# Mutations of an antibody Fv against a bacterial cupin domain-containing protein

Target: MNKYNISDFVRGWIVGGFEPTLFNTTDVEFAIQEFKKGDKEANHCHKIATEITVIVQGKALMKDMILNKGDIVKISPGEYTNFEALEDTTTAVIKLPGALNDKYLEE

Starting Fv, numbered sequentially along each chain: VH: QVQLQQSGAELVRPGTSVKISCKASGYTFTLRNAGWVKQRPGHGLEWIGDIDPRYLFANYNEKFKGKATLTADTSSSTAYMQLSSLTSEDSAVYFCATQSRFTYYWGQGTTLTVSS VL: DIQMTQSSSSFSVSLGDRTTITCKASEDLYEDVAWFQQKPGNAPRLLISGADILQTGVPSRFSGSGSGKDYTLSITSLQTEDVATYYCQQTDDSSRTFGGGTKLEIK

The two are predicted to dock like this:
Amino acid sequence: MNKYNISDFVRGWIVGGFEPTLFNTTDVEFAIQEFKKGDKEANHCHKIATEITVIVQGKALMKDMILNKGDIVKISPGEYTNFEALEDTTTAVIKLPGALNDKYLEE
Amino acid sequence: QVQLQQSGAELVRPGTSVKISCKASGYTFTLRNAGWVKQRPGHGLEWIGDIDPRYLFANYNEKFKGKATLTADTSSSTAYMQLSSLTSEDSAVYFCATQSRFTYYWGQGTTLTVSS
Amino acid sequence: DIQMTQSSSSFSVSLGDRTTITCKASEDLYEDVAWFQQKPGNAPRLLISGADILQTGVPSRFSGSGSGKDYTLSITSLQTEDVATYYCQQTDDSSRTFGGGTKLEIK
């Protein structure tokens, strides 16, 4: 087995259809993402992928829901969501499948 | 080594259709989008659209909806773009590109000339 | 669609000079901006992805920066081989829009 660090990857993206990656596939995308308090993501959706976001540490707001450590959100294809870190927050994100060019901002 | 080999130059009449091919090698075809870009002299680069070759899901620039149709054949590792109802405005160099989250590789370009 | 504007269509520069090329987005981006170099008769070449990630094999005199709506490509110590047209592209959403291009010329 080989040891890696999150810093070996771009913006926390570890598995998926990109380089660098630990496993090149489009069956899934996986990331560990770090946010500073106040960091935000704009409202967006995916048309193919289901996204699962786990709050590993910290506190966040997603579509008026406050999420604490251990909370999980499942986001269906076509469902719009956003994100704001209410404190320094770490998430684990899985997209199934890892569909390419599948992000759509609110029109 | 990633390579994208495009089909050769085309000279066609207005009102017809053309299909440009982009054969990929040096990577697993289903792990990257196949994108298409138009370049007319003096107009810069225009993104036409891309296709996910595994799910055959295509995104189009609104300007090219109805003009371009993107397809892919995973058995031959080849992406295709069909342009329909050709006019002189369609005369350009067309590039394919394979895209991932952080890298891009380009084909050599295909010159299309539409003349009466 | 997110529009990308490169306000200057061309620059005349001296060899060895520093130059910057700017690109402005119509909406805030989350740093998913690519920069391409294109020489006459050739396909474009990727220089920068993710606003500031220098691609393997690209000289270190190239760098990218920016956030929100404003992005720059910098070239220090211009060389003859850097004479080209430069394009930005947003890759923040599925529309993947290019800027109009900026041509560098030798004085």
């Amino acid at each position: 087995m080989n040891k890696y660090n999150i810093s070996d990857f771009v913006r926390g993206w570890i598995v998926g259809g990109f380089e660098p990656t630990l496993f090149n596939t489009t069956d899934v995308e996986f990331a560990i993402q770090e946010f500073k308090k106040g960091d935000k993501e704009a409202n967006h959706c995916h048309k193919i992928a289901t996204e699962i976001t786990v709050i590993v540490q910290g506190k966040a707001l997603m579509k008026d829901m406050i999420l604490n450590k251990g909370d999980i959100v499942k986001i269906s294809p076509g469902e719009y969501t956003n994100f704001e870190a209410l404190e320094d927050t770490t998430t684990a994100v899985i997209k199934l499948p890892g569909a390419l060019n599948d992000k759509y901002l609110e029109e | 080594q990633v390579q994208l080999q495009q089909s050769g130059a085309e000279l066609v009449r207005p009102g017809t259709s053309v299909k440009i091919s982009c054969k990929a090698s040096g990577y697993t075809f289903t792990l990257r989008n196949a994108g298409w870009v138009k370049q007319r002299p003096g107009h810069g680069l225009e993104w036409i659209g891309d296709i996910d070759p595994r799910y055959l899901f295509a995104n189009y620039n609104e300007k090219f909806k109805g003009k371009a149709t993107l397809t892919a054949d995973t058995s031959s590792s080849t992406a295709y773009m069909q342009l329909s109802s050709l006019t002189s405005e369609d005369s350009a160099v067309y590039f394919c590109a394979t895209q991932s989250r952080f890298t891009y590789y380009w084909g050599q370009g295909t010159t299309l000339t539409v003349s009466s | 669609d997110i529009q990308m504007t490169q306000s200057s269509s061309s620059f005349s520069v001296s060899l060895g000079d520093r130059t910057t090329i700017t690109c402005k987005a119509s909406e805030d981006l989350y740093e998913d901006v690519a920069w391409f170099q294109q020489k006459p008769g050739n396909a474009p070449r990727l220089l920068i992805s993710g606003a500031d990630i220098l691609q393997t094999g690209v000289p270190s005199r190239f760098s990218g920066s920016g956030s929100g709506k404003d992005y720059t490509l910098s070239i220090t110590s211009l060389q003859t081989e850097d004479v080209a047209t430069y394009y930005c592209q947003q890759t923040d959403d599925s529309s993947r829009t290019f800027g109009g291009g900026t041509k560098l010329e030798i004085k």

All structures and outcomes described here come from computation, and no affinity was measured.

## Glycine in place of VH Arg101, alanine in place of VL Gly50

This design's predicted affinity sank far below that of its parent, the starting Fv, and no reliable complex was modelled. In CDR-H3, VH Arg101 had lain against target Trp13 and Phe18 and paired with target Glu29, despite nearby target Lys95. The VL Gly50 backbone had hydrogen-bonded to target Arg11. Losing the arginine side chain plausibly mattered, but neither mutation was tested alone.

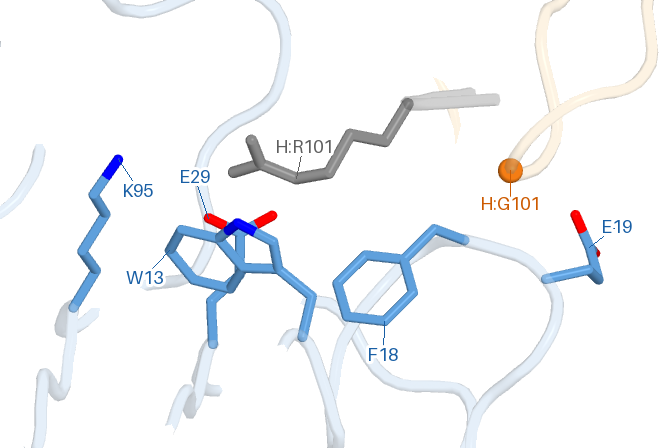
Glycine (orange) in place of VH Arg101 (gray), overlaid on the parent's pose, with target Trp13, Phe18, Glu29 and Lys95 (blue). In every panel, a dashed line is a polar contact in that particular model; the text counts only contacts that most of the models share.

## Asparagine in place of VL Ser94

Asparagine here was predicted to render the Fv less potent at binding, and its placement on the target became uncertain. The CDR-L3 serine had touched target Tyr104 while its backbone hydrogen-bonded to target Asn101 and Lys103. So close an approach may leave little room for a larger side chain.

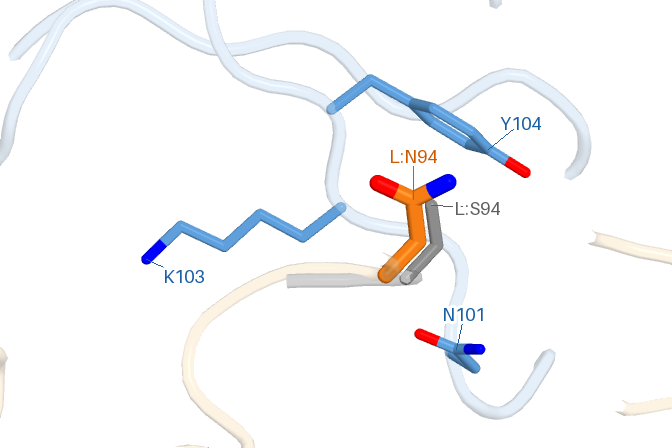
Asparagine in place of VL Ser94, with target Asn101, Lys103 and Tyr104.

## Serine in place of VL Gly50

Introduced into the parent, this CDR-L2 mutation did not appreciably alter computed binding, and it was not kept. The hydrogen bond to target Arg11 survived, as suits a bond made by the backbone. VL Glu31 lost its salt bridge to that arginine, and VL Tyr30 its bond to target Ala42, without evident cost.

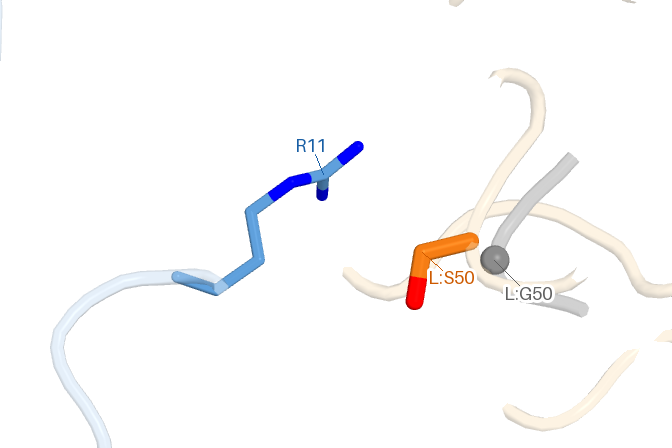
Serine in place of VL Gly50, with target Arg11.

## Phenylalanine in place of VH Leu31

Put simply, phenylalanine made the modelled Fv stick more tightly, and this design became the parent. Both CDR-H1 side chains rested against target Asn24, Thr25 and Thr26, but the flat ring may cover that loop more fully. Nearby, VH Arg54 gained a bond to the target Thr26 backbone, while VH Arg32 lost its salt bridge to target Glu19.

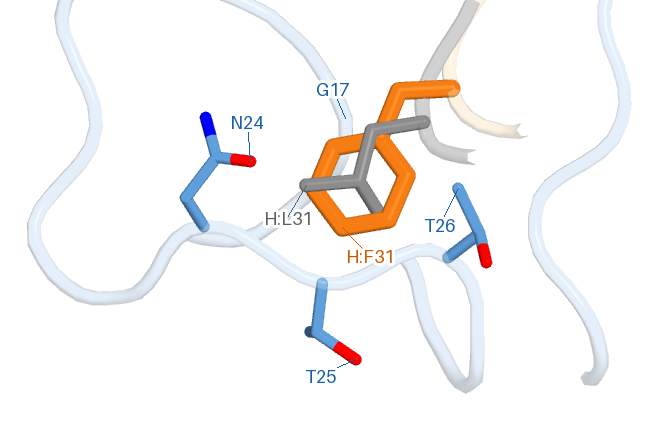
Phenylalanine in place of VH Leu31, with target Asn24, Thr25 and Thr26.

## Lysine in place of VH Arg54

The lysine design's affinity probably fell below the parent's, so arginine stayed. In this parent, the CDR-H2 arginine hydrogen-bonded to target Thr26 and to the backbones of target Thr26 and Gly98. Lysine kept the first bond and formed a salt bridge with target Asp27, but its single amino group apparently could not replace the wider guanidinium network.

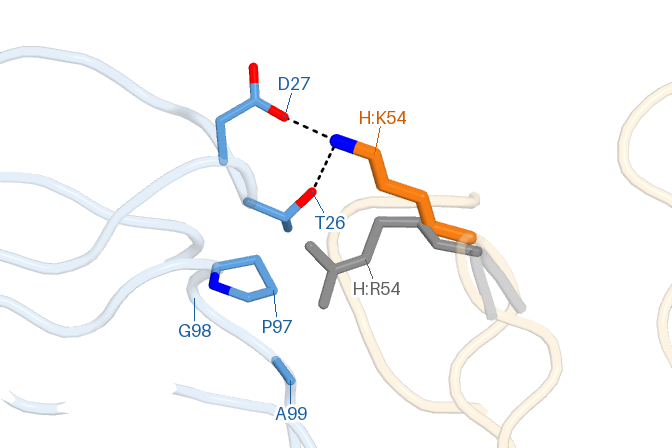
Lysine in place of VH Arg54, with target Thr26, Asp27 and Gly98.

## Histidine in place of VH Asp50, glutamate in place of VH Phe57, lysine in place of VH Phe102

Together these mutations were predicted to make the Fv far less potent, and they left no dependable model of the complex. VH Asp50 had hydrogen-bonded to target Asn101, VH Phe57 had leaned on target Lys47 and Ile48, and VH Phe102 had covered target Val10, Trp13 and Phe18. Placing charges against nonpolar surfaces was probably costly, although the individual effects could not be separated.

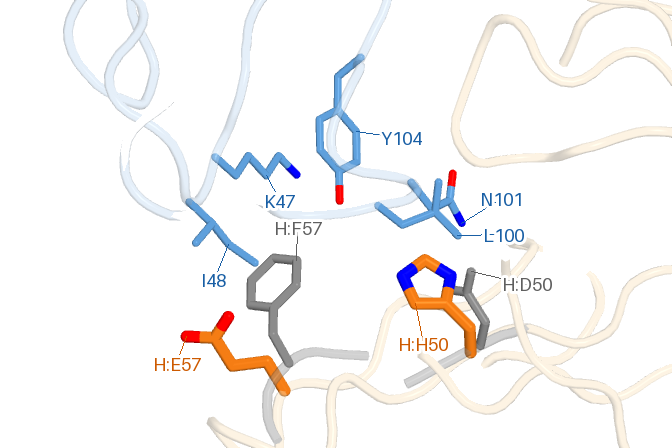
Histidine in place of VH Asp50 and glutamate in place of VH Phe57, overlaid on the parent's pose, with target Lys47, Ile48 and Asn101.

## Asparagine in place of VH Ser100

This CDR-H3 mutation boosted predicted binding and was carried forward. Asparagine preserved serine's contact with target Phe18 and added a hydrogen bond to target Glu19. Its longer amide side chain presumably reached a carboxylate that the short hydroxyl could not.

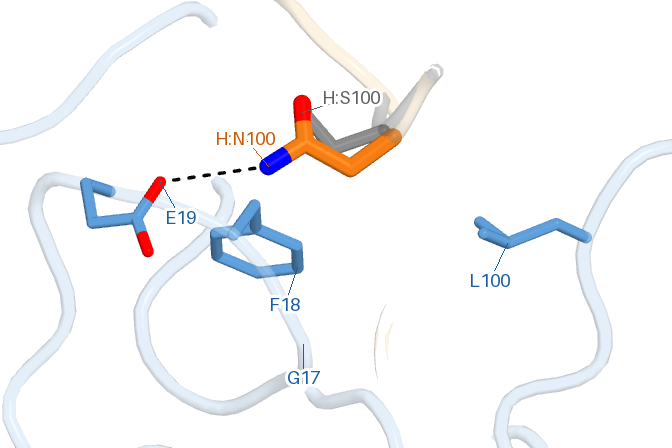
Asparagine in place of VH Ser100, with target Phe18 and Glu19.

## Glycine in place of VL Ser94

Glycine made the Fv stick less tightly in the prediction, and serine was retained. The backbone bond to target Lys103 persisted, but contact with target Tyr104 disappeared. Taken with the asparagine design, this suggested a need for a side chain, but only a small one.

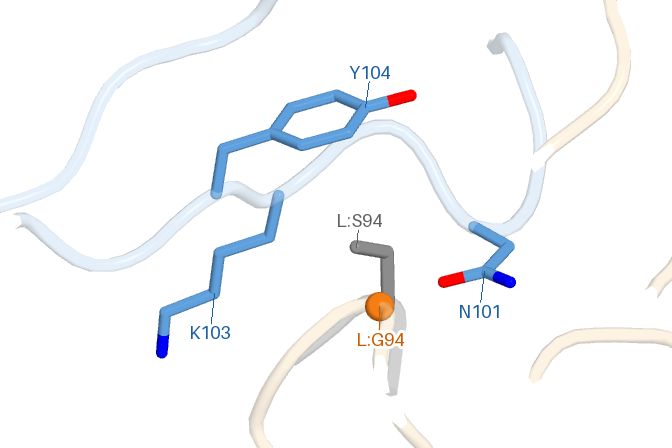
Glycine in place of VL Ser94, with target Lys103 and Tyr104.

## Glutamine in place of VH Asp50

The glutamine design's computed affinity dropped below the parent's. Like aspartate, this CDR-H2 residue hydrogen-bonded to target Asn101. It also bonded to that residue's backbone, but VH Asn59 lost its own bond there. The longer, neutral side chain may simply have displaced a neighbour from a well-fitted arrangement.

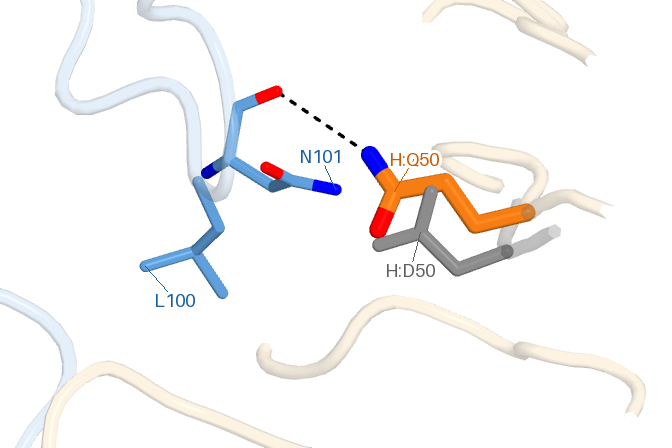
Glutamine in place of VH Asp50, with target Leu100 and Asn101.

## Isoleucine in place of VH Phe31, asparagine in place of VL Asp93

This pair was expected to leave the Fv less potent than the parent. Isoleucine reached only target Thr26, giving up the ring's contacts with target Asn24 and Thr25, whereas VL Asn93 touched target Leu105 as aspartate had. Reduced coverage by the β-branched isoleucine was the likelier cause, though it was not isolated.

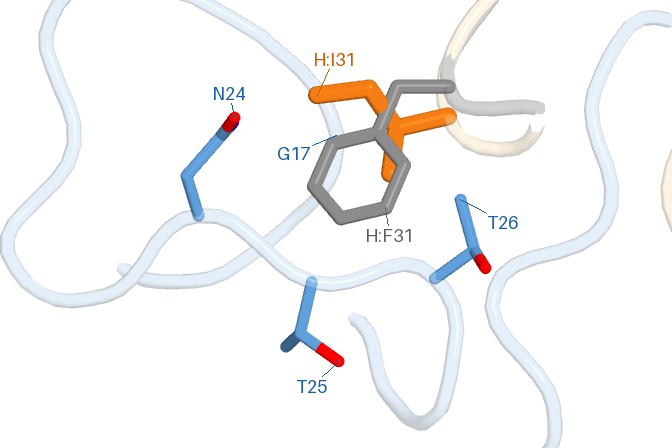
Isoleucine in place of VH Phe31, with target Asn24, Thr25 and Thr26.

## Tryptophan in place of VH Phe102, alanine in place of VL Ser94

The two mutations strengthened modelled binding, and both entered the parent. The larger indole kept the contacts with target Val10, Trp13 and Phe18 and extended to target Arg11. VL Ala94 still met target Lys103 and Tyr104 and regained the backbone bond to target Asn101, so the serine hydroxyl appeared dispensable. Either mutation, or both, could have supplied the gain.

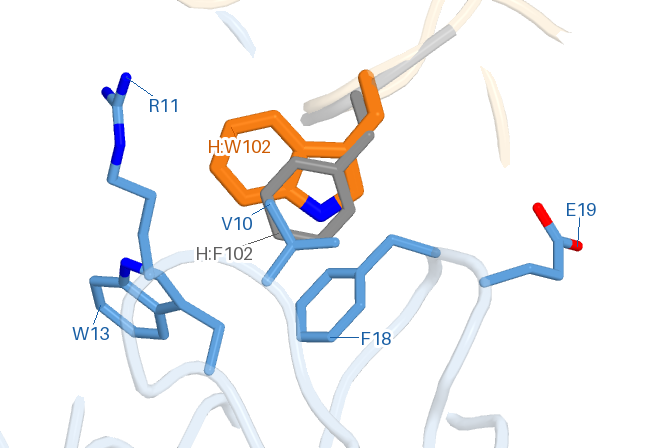
Tryptophan in place of VH Phe102, with target Val10, Arg11, Trp13 and Phe18.

## Aspartate in place of VH Tyr55

Aspartate was predicted to make the Fv stick far less tightly, and no trustworthy binding mode emerged. The CDR-H2 tyrosine had rested against target Pro97. A short carboxylate, costly to strip of water, was probably a poor partner for that nonpolar surface.

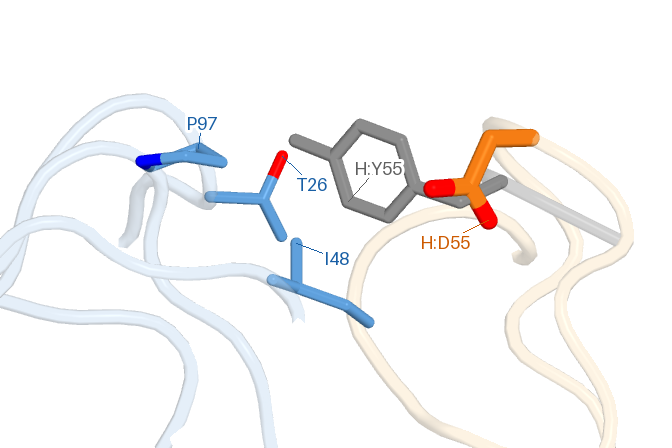
Aspartate in place of VH Tyr55, with target Ile48 and Pro97.

## Phenylalanine in place of VH Gln99

This design's affinity probably rose above the parent's, and it became the new parent. The CDR-H3 glutamine had only grazed target Leu100, whereas phenylalanine settled against target Asn101. VH Asn100 also gained contact with target Leu100, and VL Ala94 with target Asn101, suggesting a snugger fit around this loop.

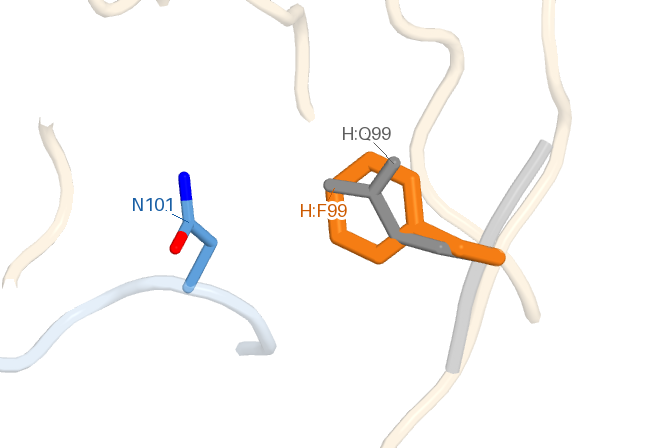
Phenylalanine in place of VH Gln99, with target Asn101.

## Lysine in place of VH Arg54, in the VH Phe99 parent

Here lysine left the Fv about equally potent in the prediction, and it was not adopted. In this parent, arginine hydrogen-bonded to target Thr26 and paired with target Asp27, and lysine reproduced both interactions. Arginine no longer made its earlier backbone bonds, which may explain why the same mutation now cost so little.

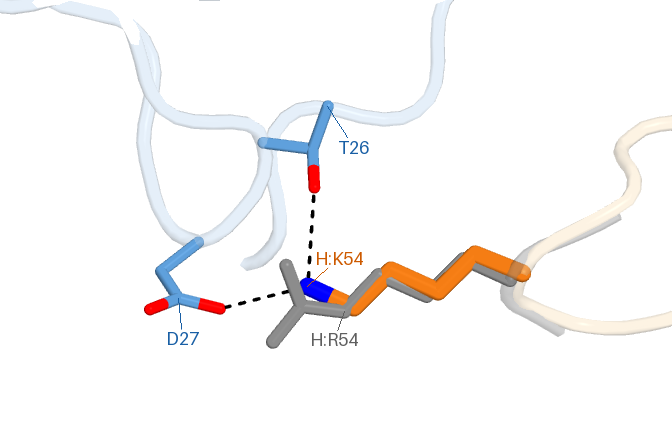
Lysine in place of VH Arg54, with target Thr26 and Asp27.

## Glutamate in place of VL Asp32

This CDR-L1 mutation left computed binding essentially unchanged, and aspartate stayed. VL Asp32 had paired with target Arg11 in the starting Fv, but by now neither it nor glutamate engaged the target consistently. Lengthening the side chain therefore seemed to offer nothing.

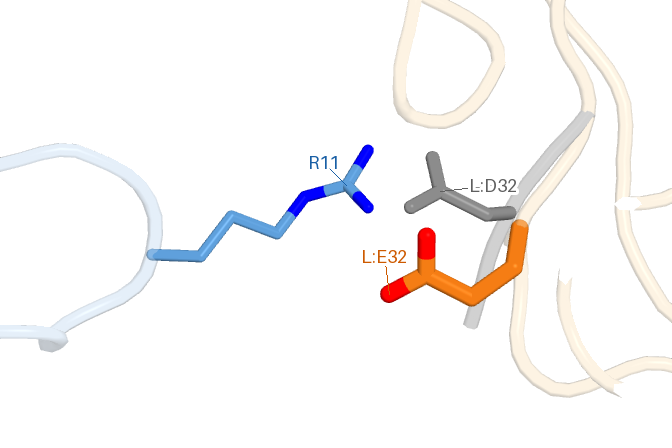
Glutamate in place of VL Asp32, with target Arg11.

## Lysine in place of VH Arg54, leucine in place of VH Tyr55, leucine in place of VL Val33

These mutations made the modelled Fv stick more tightly, and all were carried forward. VH Lys54 maintained the interactions with target Thr26 and Asp27. VH Leu55 offered a nonpolar surface to target Ile48 but lost tyrosine's contact with target Pro97, and VL residue 33 had no lasting target contact before or after. Lysine alone had been neutral in this parent, pointing to the leucines or the combination, but the contacts did not explain the gain.

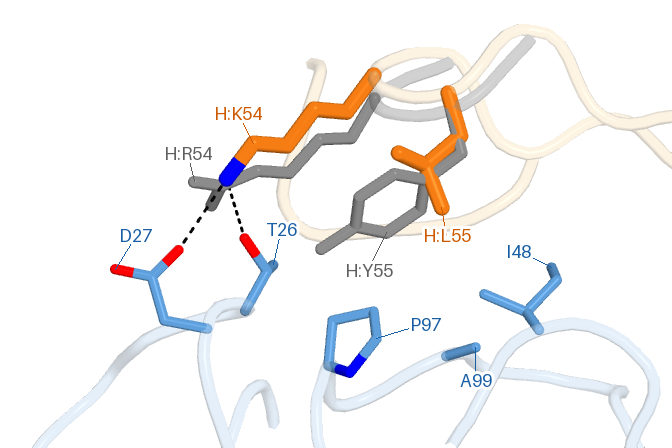
Lysine in place of VH Arg54 and leucine in place of VH Tyr55, with target Thr26, Asp27, Ile48 and Pro97.

## Threonine in place of VH Lys54, leucine in place of VH Phe57

This design's predicted affinity slipped below the parent's, and neither mutation was kept. Short, uncharged threonine only brushed target Thr26, losing that hydrogen bond and the salt bridge to target Asp27. VH Leu57 still met target Ile48 but no longer Lys47. Either loss could have contributed.

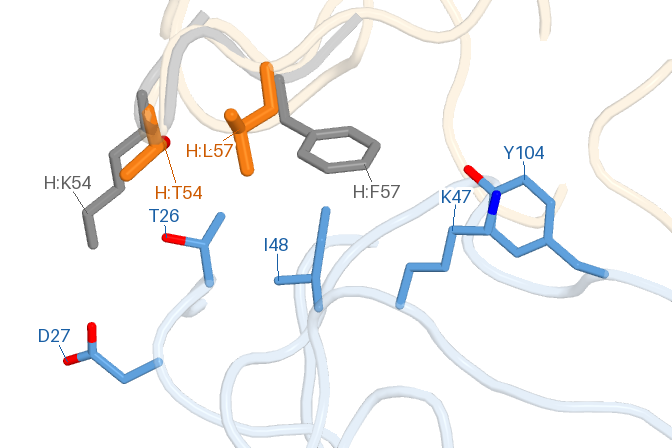
Threonine in place of VH Lys54 and leucine in place of VH Phe57, with target Thr26, Asp27, Lys47 and Ile48.

## The resulting Fv and the target's preferences

The best design carried VH Phe31, Lys54, Leu55, Phe99, Asn100 and Trp102, with VL Leu33 and Ala94. It was predicted to bind far better than the starting Fv, through a confidently modelled interface.

Final Fv: VH: QVQLQQSGAELVRPGTSVKISCKASGYTFTFRNAGWVKQRPGHGLEWIGDIDPKLLFANYNEKFKGKATLTADTSSSTAYMQLSSLTSEDSAVYFCATFNRWTYYWGQGTTLTVSS VL: DIQMTQSSSSFSVSLGDRTTITCKASEDLYEDLAWFQQKPGNAPRLLISGADILQTGVPSRFSGSGSGKDYTLSITSLQTEDVATYYCQQTDDASRTFGGGTKLEIK

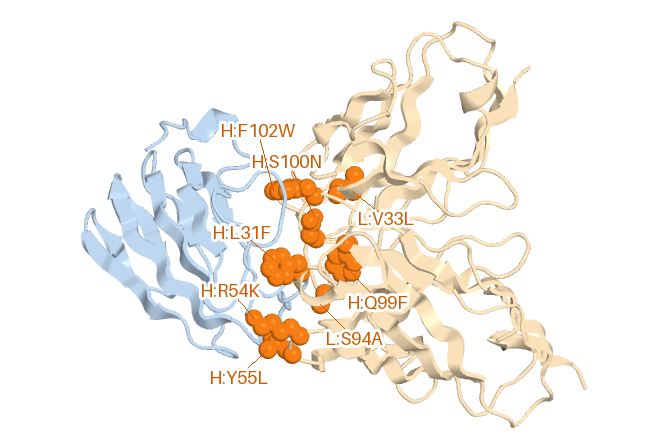
The final complex, with the target pale blue, the Fv pale orange and side chains that differ from the start as orange spheres.

The predictions favored aromatic side chains at VH 31, over target Asn24 to Thr26, and at VH 99, against target Asn101. Around target Asn101 to Tyr104, they preferred aspartate at VH 50 and a small residue, serine or alanine, at VL 94. At the patch containing target Trp13 and Phe18, the best arrangement combined VH Trp102 with VH Asn100 and Arg101, which also reached target Glu19 and Glu29, respectively. CDR-H2 fared best with a long cation at VH 54 for target Thr26 and Asp27, and hydrophobic residues at VH 55 and 57 beside target Ile48.

The predictions disfavored aspartate at VH 55, glutamine at VH 50, and glycine or asparagine at VL 94. On the weaker evidence of combined mutations, they also argued against removing the VH Arg101 side chain, shortening VH 54, and placing charges at VH 57 or 102.